# Editing a nanobody against a bacterial DUF3791 domain-containing protein

Target, a bacterial DUF3791 domain-containing protein: MNMNEQQQILFMQIRILRMASERFNLSLKETAQLFKKCDALKYIRECFGIFHVEGDEAVFDDIKDYLKIKGAAV

Starting nanobody, numbered sequentially rather than by an antibody scheme: QVQLVESGGGLVQAGGSLRLSCAASGRIPRTMGYGWYRQAPGKQRELVAAISAGGITNYGDFVKGRFTISRGNAKNTVYLQMNSLSVEDTAVYYCAAGLPASSDVVIRSPSDVDYWGQGTQVTVSS

All structures and binding effects here are computed predictions, not measurements.

## Step 1: I28->L

Once I28->L is introduced in CDR1, the nanobody is predicted to become a tighter binder. The isoleucine has no steady target contact, while the leucine just brushes target D65 and I69. The larger changes lie elsewhere: binder P29 gains packing against target D62 and D65, and binder S103 gains a backbone hydrogen bond with target E46, although a hydrogen bond and a salt bridge to target K70 disappear. The benefit may come from the loops settling differently. This variant becomes the parent sequence, the base for further edits.

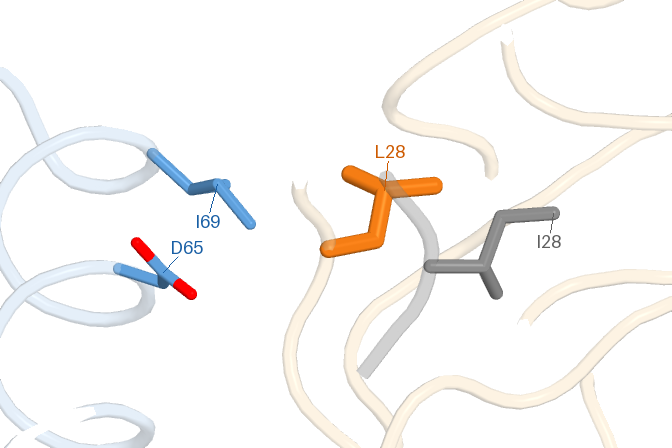
I28->L beside target D65 and I69, with the old side chain gray, the new one orange and target residues blue. The close-ups each come from a single predicted structure, whose polar contacts are dashed; the discussion ignores those that don't recur across predictions.

## Step 2: P29->N/T31->Y/A53->I

With P29->N/T31->Y/A53->I, the binder's modelled hold on the target loosens sharply. In the parent sequence, P29 rests on target D62, D65 and I69, T31 hydrogen-bonds to target Y43, and A53 in CDR2 grazes target I50. The variant cannot be placed reliably. Tyrosine may be too bulky for the threonine's site, but any of the three edits could be responsible.

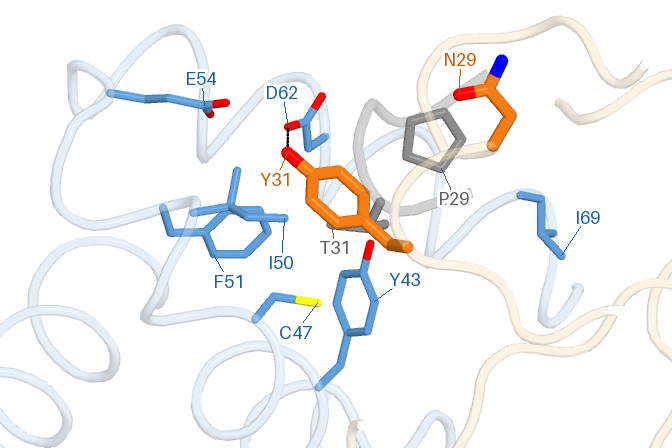
T31->Y and P29->N near target Y43, C47, F51, D62 and I69.

## Step 3: R30->P/T31->Q/S103->R

With R30->P/T31->Q/S103->R, the binder appears in the prediction to bind far less tightly. Binder R30 normally forms salt bridges with target E54 and D62, plus a backbone hydrogen bond to D62, while binder T31 and S103 both touch target C47. No trustworthy complex emerges. Proline restricts the backbone and removes its NH, which could matter here, though the edits are not tested separately.

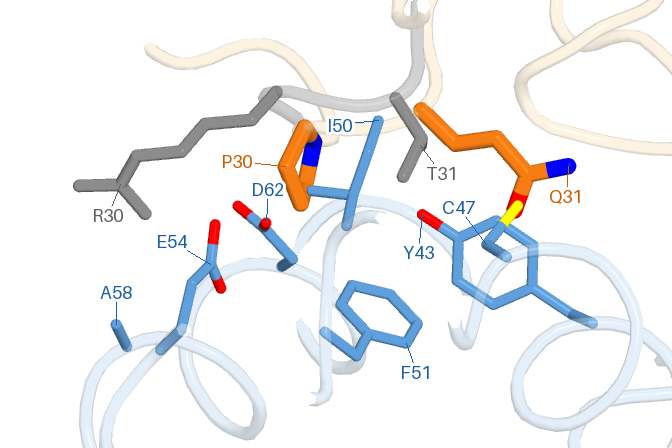
T31->Q and R30->P overlaid on the parent pose, near target Y43, F51, E54 and D62.

## Step 4: D104->G

With D104->G in CDR3, the computed complex seems more loosely bound. Neither residue steadily touches the target, yet the neighbors suffer: binder S102 comes off target E46, and binder S103 loses both its backbone bond to E46 and its contact with target C47. The aspartate may help shape this stretch of loop, and it stays.

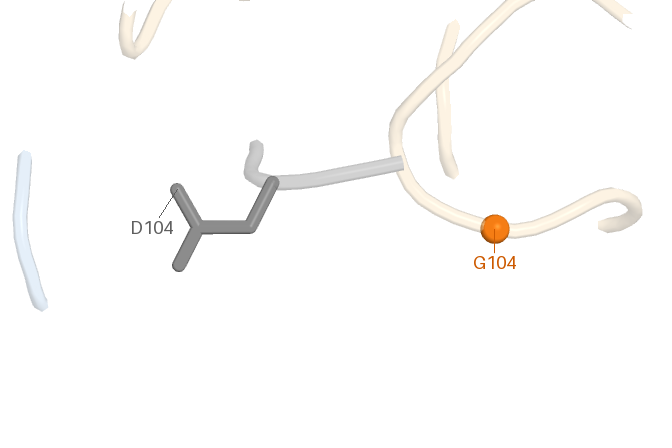
D104->G with the old binder overlaid on the new pose and no target residue close enough to draw.

## Step 5: L28->N/L99->I/S103->D

Put simply, L28->N/L99->I/S103->D is predicted to make this binder stick much less tightly. Binder L99 in CDR3 lies against target Y66 and I69, S103 against target C47 and I50, and L28 at the interface's edge. The new contacts are uncertain. Isoleucine's branching might spoil the fit, or aspartate might repel target E46, but neither explanation is isolated.

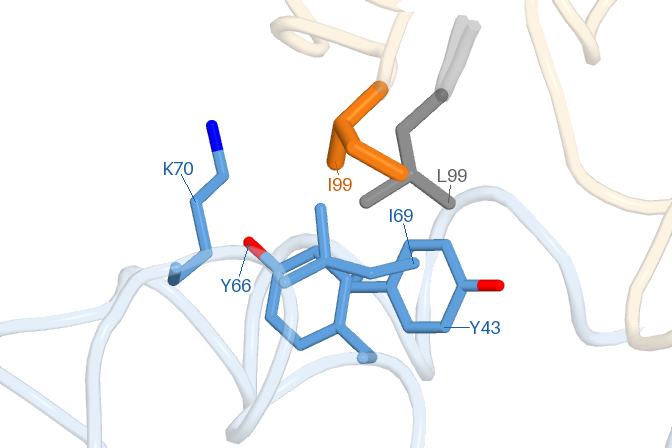
L99->I among target Y43, Y66, I69 and K70.

## Step 6: S102->D

The S102->D variant probably binds about as strongly as the parent sequence, according to the prediction. The CDR3 serine touches target E46, whereas the aspartate has no steady partner, perhaps because both are acidic. Binder P29 and S103 also lose contacts, but R27 picks up target D61 and P100 picks up target Y43. These shifts may cancel out, and the edit is not kept at this step.

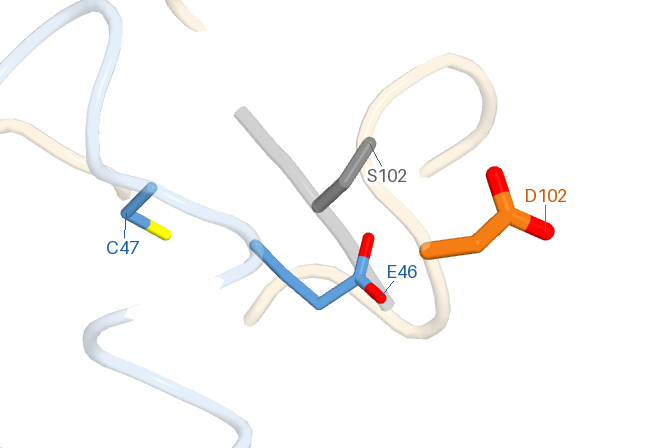
S102->D next to target E46 and C47.

## Step 7: R27->N

Once R27->N is introduced, the nanobody is expected to become a much weaker binder. This CDR1 arginine lies against target D65 and forms a salt bridge with it. Asparagine is shorter and neutral, and the variant has no dependable binding position, suggesting that the charge pair helps anchor the loop.

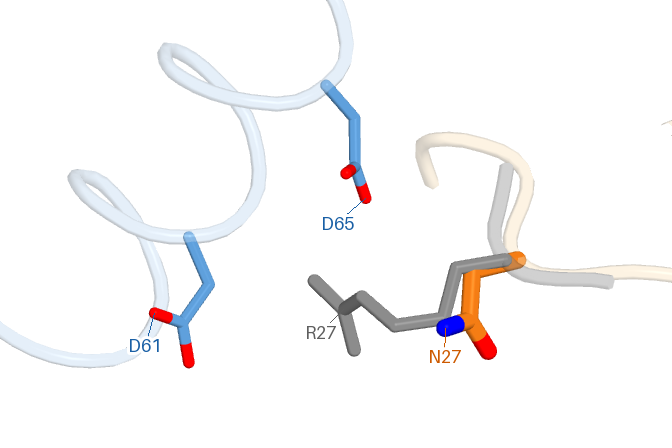
R27->N near target D61 and D65.

## Step 8: T31->W

With T31->W, the binder's predicted grip loosens greatly. Binder T31 nestles against target Y43, C47 and F51 while hydrogen-bonding to Y43. Tryptophan removes the hydroxyl and brings a large double ring for which there is probably no room, although the modelled complex is too uncertain to confirm a clash.

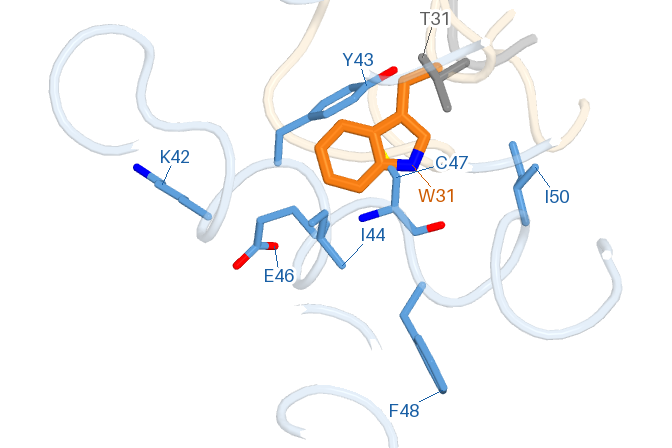
T31->W overlaid on the parent pose, near target Y43, E46, C47 and I50.

## Step 9: R30->M/S102->D/D114->V

With R30->M/S102->D/D114->V, the modelled binder appears to bind the target more tightly. Binder M30 gives up the arginine's salt bridges but keeps the backbone bond to target D62 and spreads across target I50, F51, E54, A58 and D62. In CDR3, D102 sits near the like charge of target E46, and V114 touches target I69 as the aspartate did. Binder P29 and S103 lose some contacts.

Methionine's flexible, nonpolar chain covering a partly hydrophobic patch is a plausible source of the gain, though this step alone cannot show that. All three edits enter the parent sequence.

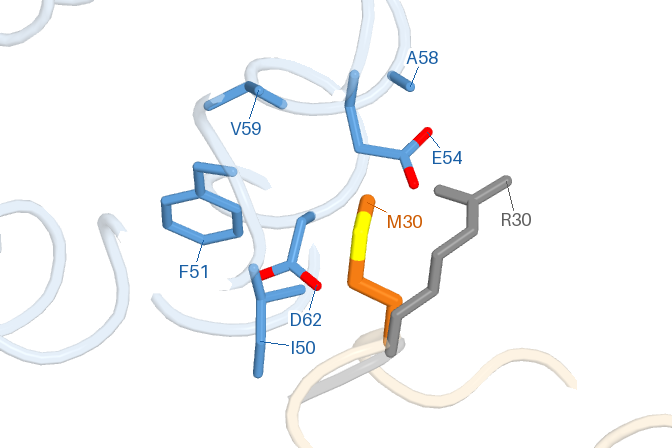
R30->M against target I50, F51, E54, A58 and D62.

## Step 10: R27->G/V114->A/Y115->H

With R27->G/V114->A/Y115->H, the predicted complex seems far more loosely bound, and its geometry is unclear. Glycine cannot supply binder R27's salt bridge to target D65, and the two CDR3 edits shrink side chains that touch or graze target I69. The result fits step 7, but the blame may be shared.

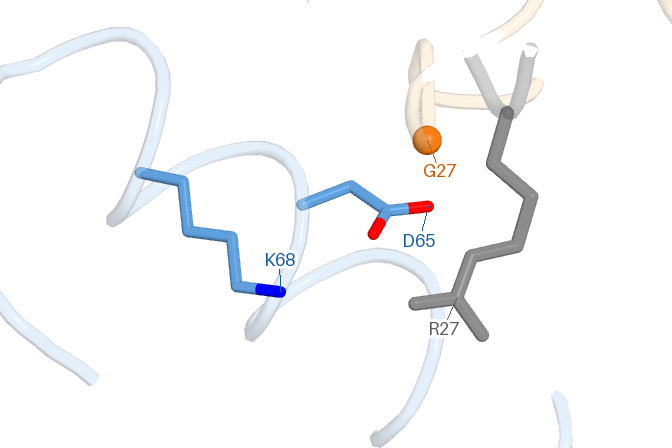
R27->G near target D65 and K68.

## Step 11: P29->R

In short, P29->R is expected to make this binder stick far less tightly. Binder P29 sits against target D65 and I69, and the arginine variant finds no convincing placement. Nearby acidic residues might seem to invite a positive charge, but proline's compact shape and rigid backbone probably matter more.

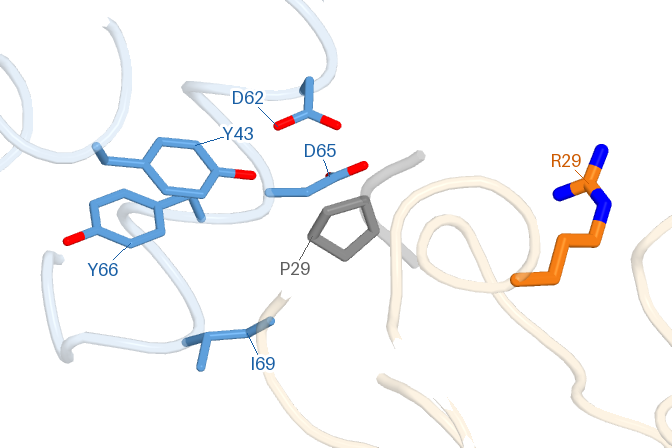
P29->R overlaid on the parent pose, near target D62, D65, Y66 and I69.

## Step 12: Y115->R

The Y115->R variant is computed to bind much less strongly. Binder Y115 only skims target I69, and no reliable structure shows where the arginine goes. So light a contact does not explain so large a loss.

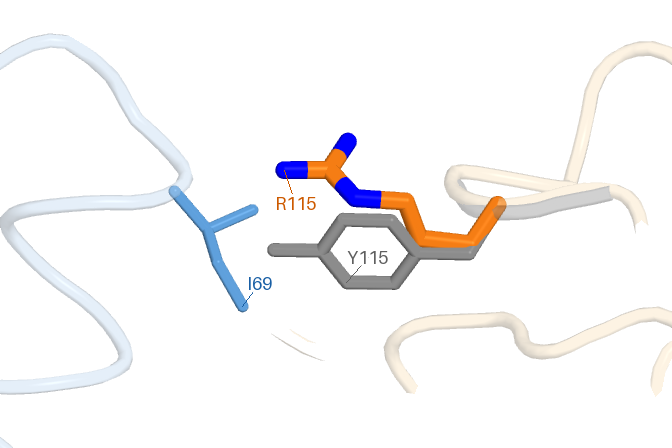
Y115->R overlaid on the parent pose, beside target I69.

## Step 13: T31->S/P100->I/D102->S

Once T31->S/P100->I/D102->S is introduced, the nanobody becomes a far weaker binder in the prediction. Binder S31 keeps the hydrogen bond and packing with target Y43 but loses target C47, I50 and F51. Binder I100 lacks the proline's light contacts with target Y43 and C47, and S102 just reaches target E46. Threonine's methyl group looks useful, although the accompanying edits prevent a firm conclusion.

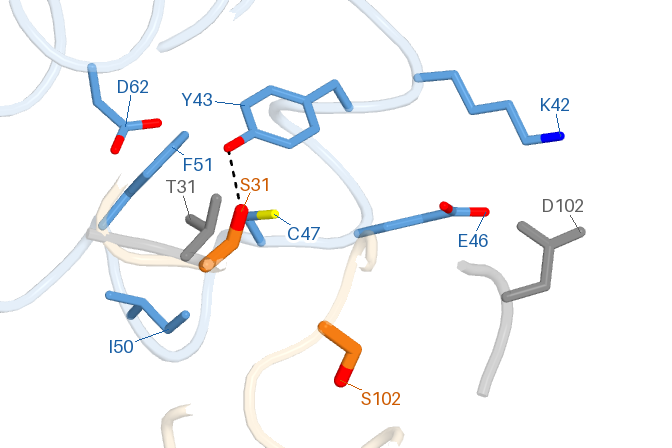
T31->S and D102->S near target Y43, E46, C47, I50 and F51.

## Step 14: P29->F

With P29->F, the computed hold on the target loosens drastically. No credible arrangement replaces the proline's fit against target D65 and I69. An aromatic residue fares poorly here, as a charged one does, which points toward size or backbone shape as the constraint.

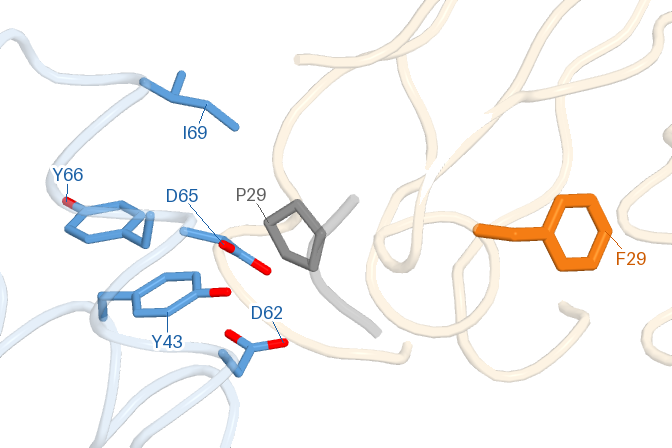
P29->F overlaid on the parent pose, near target D62, D65, Y66 and I69.

## Step 15: M30->R

With M30->R, the binder appears in the model to bind much less tightly. Arginine restores the salt bridges to target E54 and D62 and hydrogen-bonds to the backbone of target A58, but its packing shrinks to D62 alone. This reversal isolates one edit from step 9 and supports keeping methionine. Covering target I50 and F51 is probably worth more than charge pairs that must compete with water.

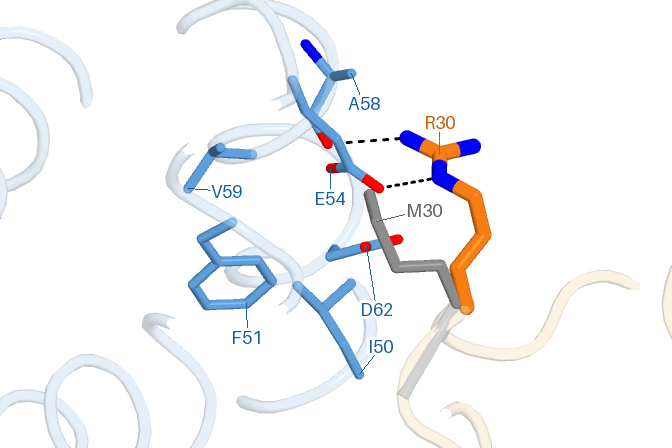
M30->R against target I50, F51, E54, A58 and D62.

## Step 16: V106->G

With V106->G in CDR3, the modelled complex seems more tightly bound. Neither valine nor glycine has a steady target contact, so the contacts offer no explanation. Glycine might let the loop adopt a less strained shape. The edit joins the parent sequence.

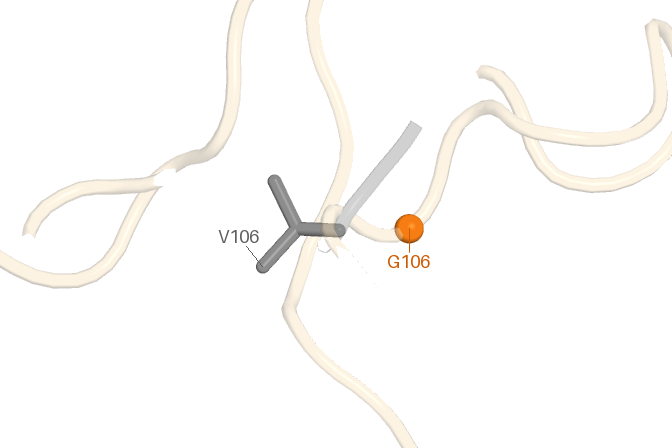
V106->G, with no target residue near enough to be shown.

## Step 17: T31->D

Put simply, T31->D is predicted to make this binder stick far less tightly. The threonine touches target Y43, C47, I50 and F51, while the aspartate variant cannot be positioned with confidence. Burying a negative charge among these largely nonpolar side chains is likely to be costly.

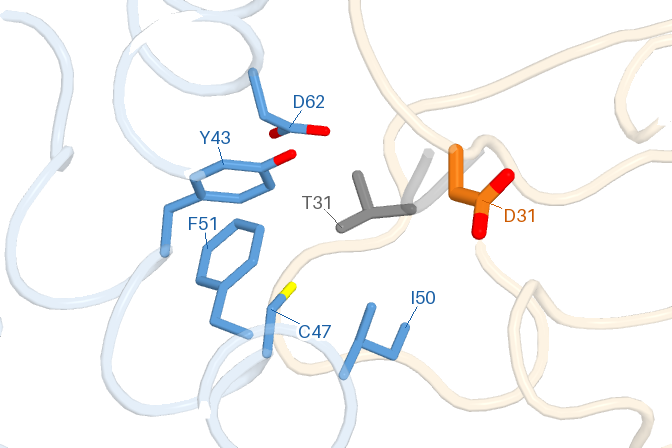
T31->D overlaid on the parent pose, among target Y43, C47, I50 and F51.

## Step 18: T31->V

The T31->V variant is expected to bind much less strongly. Valine has nearly the same shape as threonine and retains the packing against target Y43, C47, I50 and F51. What disappears is the hydrogen bond to Y43, making this the cleanest evidence that the hydroxyl matters.

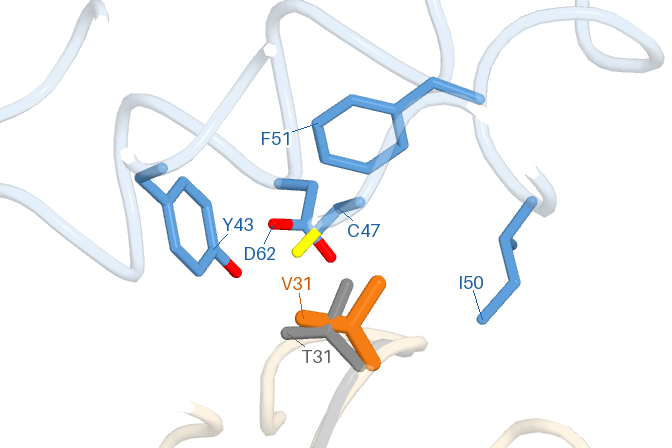
T31->V among target Y43, C47, I50 and F51.

## The best design and what the target wants

The best design comes from step 16 and carries I28->L/R30->M/S102->D/V106->G/D114->V. It is predicted to bind far better than the starting nanobody, with moderate confidence in the modelled interface.

Final sequence: QVQLVESGGGLVQAGGSLRLSCAASGRLPMTMGYGWYRQAPGKQRELVAAISAGGITNYGDFVKGRFTISRGNAKNTVYLQMNSLSVEDTAVYYCAAGLPADSDVGIRSPSDVVYWGQGTQVTVSS

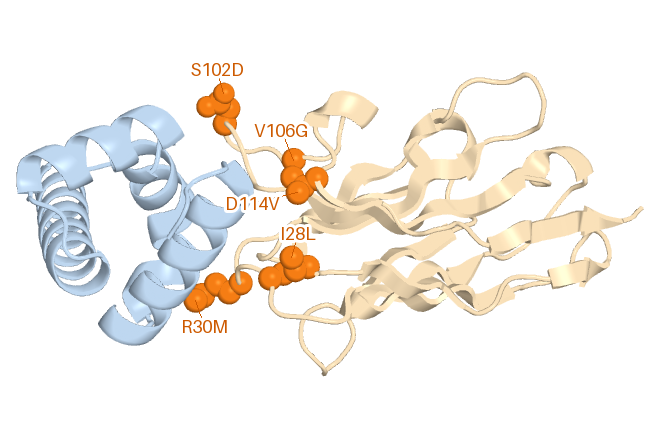
The whole final complex, with the target pale blue, the binder pale orange and side chains that differ from the start as orange spheres.

The predictions favor an interface carried mainly by CDR1. Binder R27 supplies a long, positive side chain for target D65, and compact P29 fits against target D65 and I69. At binder position 30, nonpolar methionine is preferred to arginine over the patch around target I50, F51 and A58. Position 31 favors threonine, which combines a hydroxyl for target Y43 with enough bulk to reach target C47, I50 and F51.

CDR3 adds nonpolar support, with L99 on target Y66 and I69, P100 on target Y43, and V114 on target I69. Binder D102 forms a salt bridge with target K42 in the final model but remains near target E46, and shows no benefit when tried alone. Binder L28, D104, G106 and Y115 are favored over the alternatives tried despite little or no direct contact.

The predictions argue against removing the binder's charge at 27, putting large side chains at 29, trading the packing at 30 for salt bridges, or making 31 bulky, charged or unable to hydrogen-bond.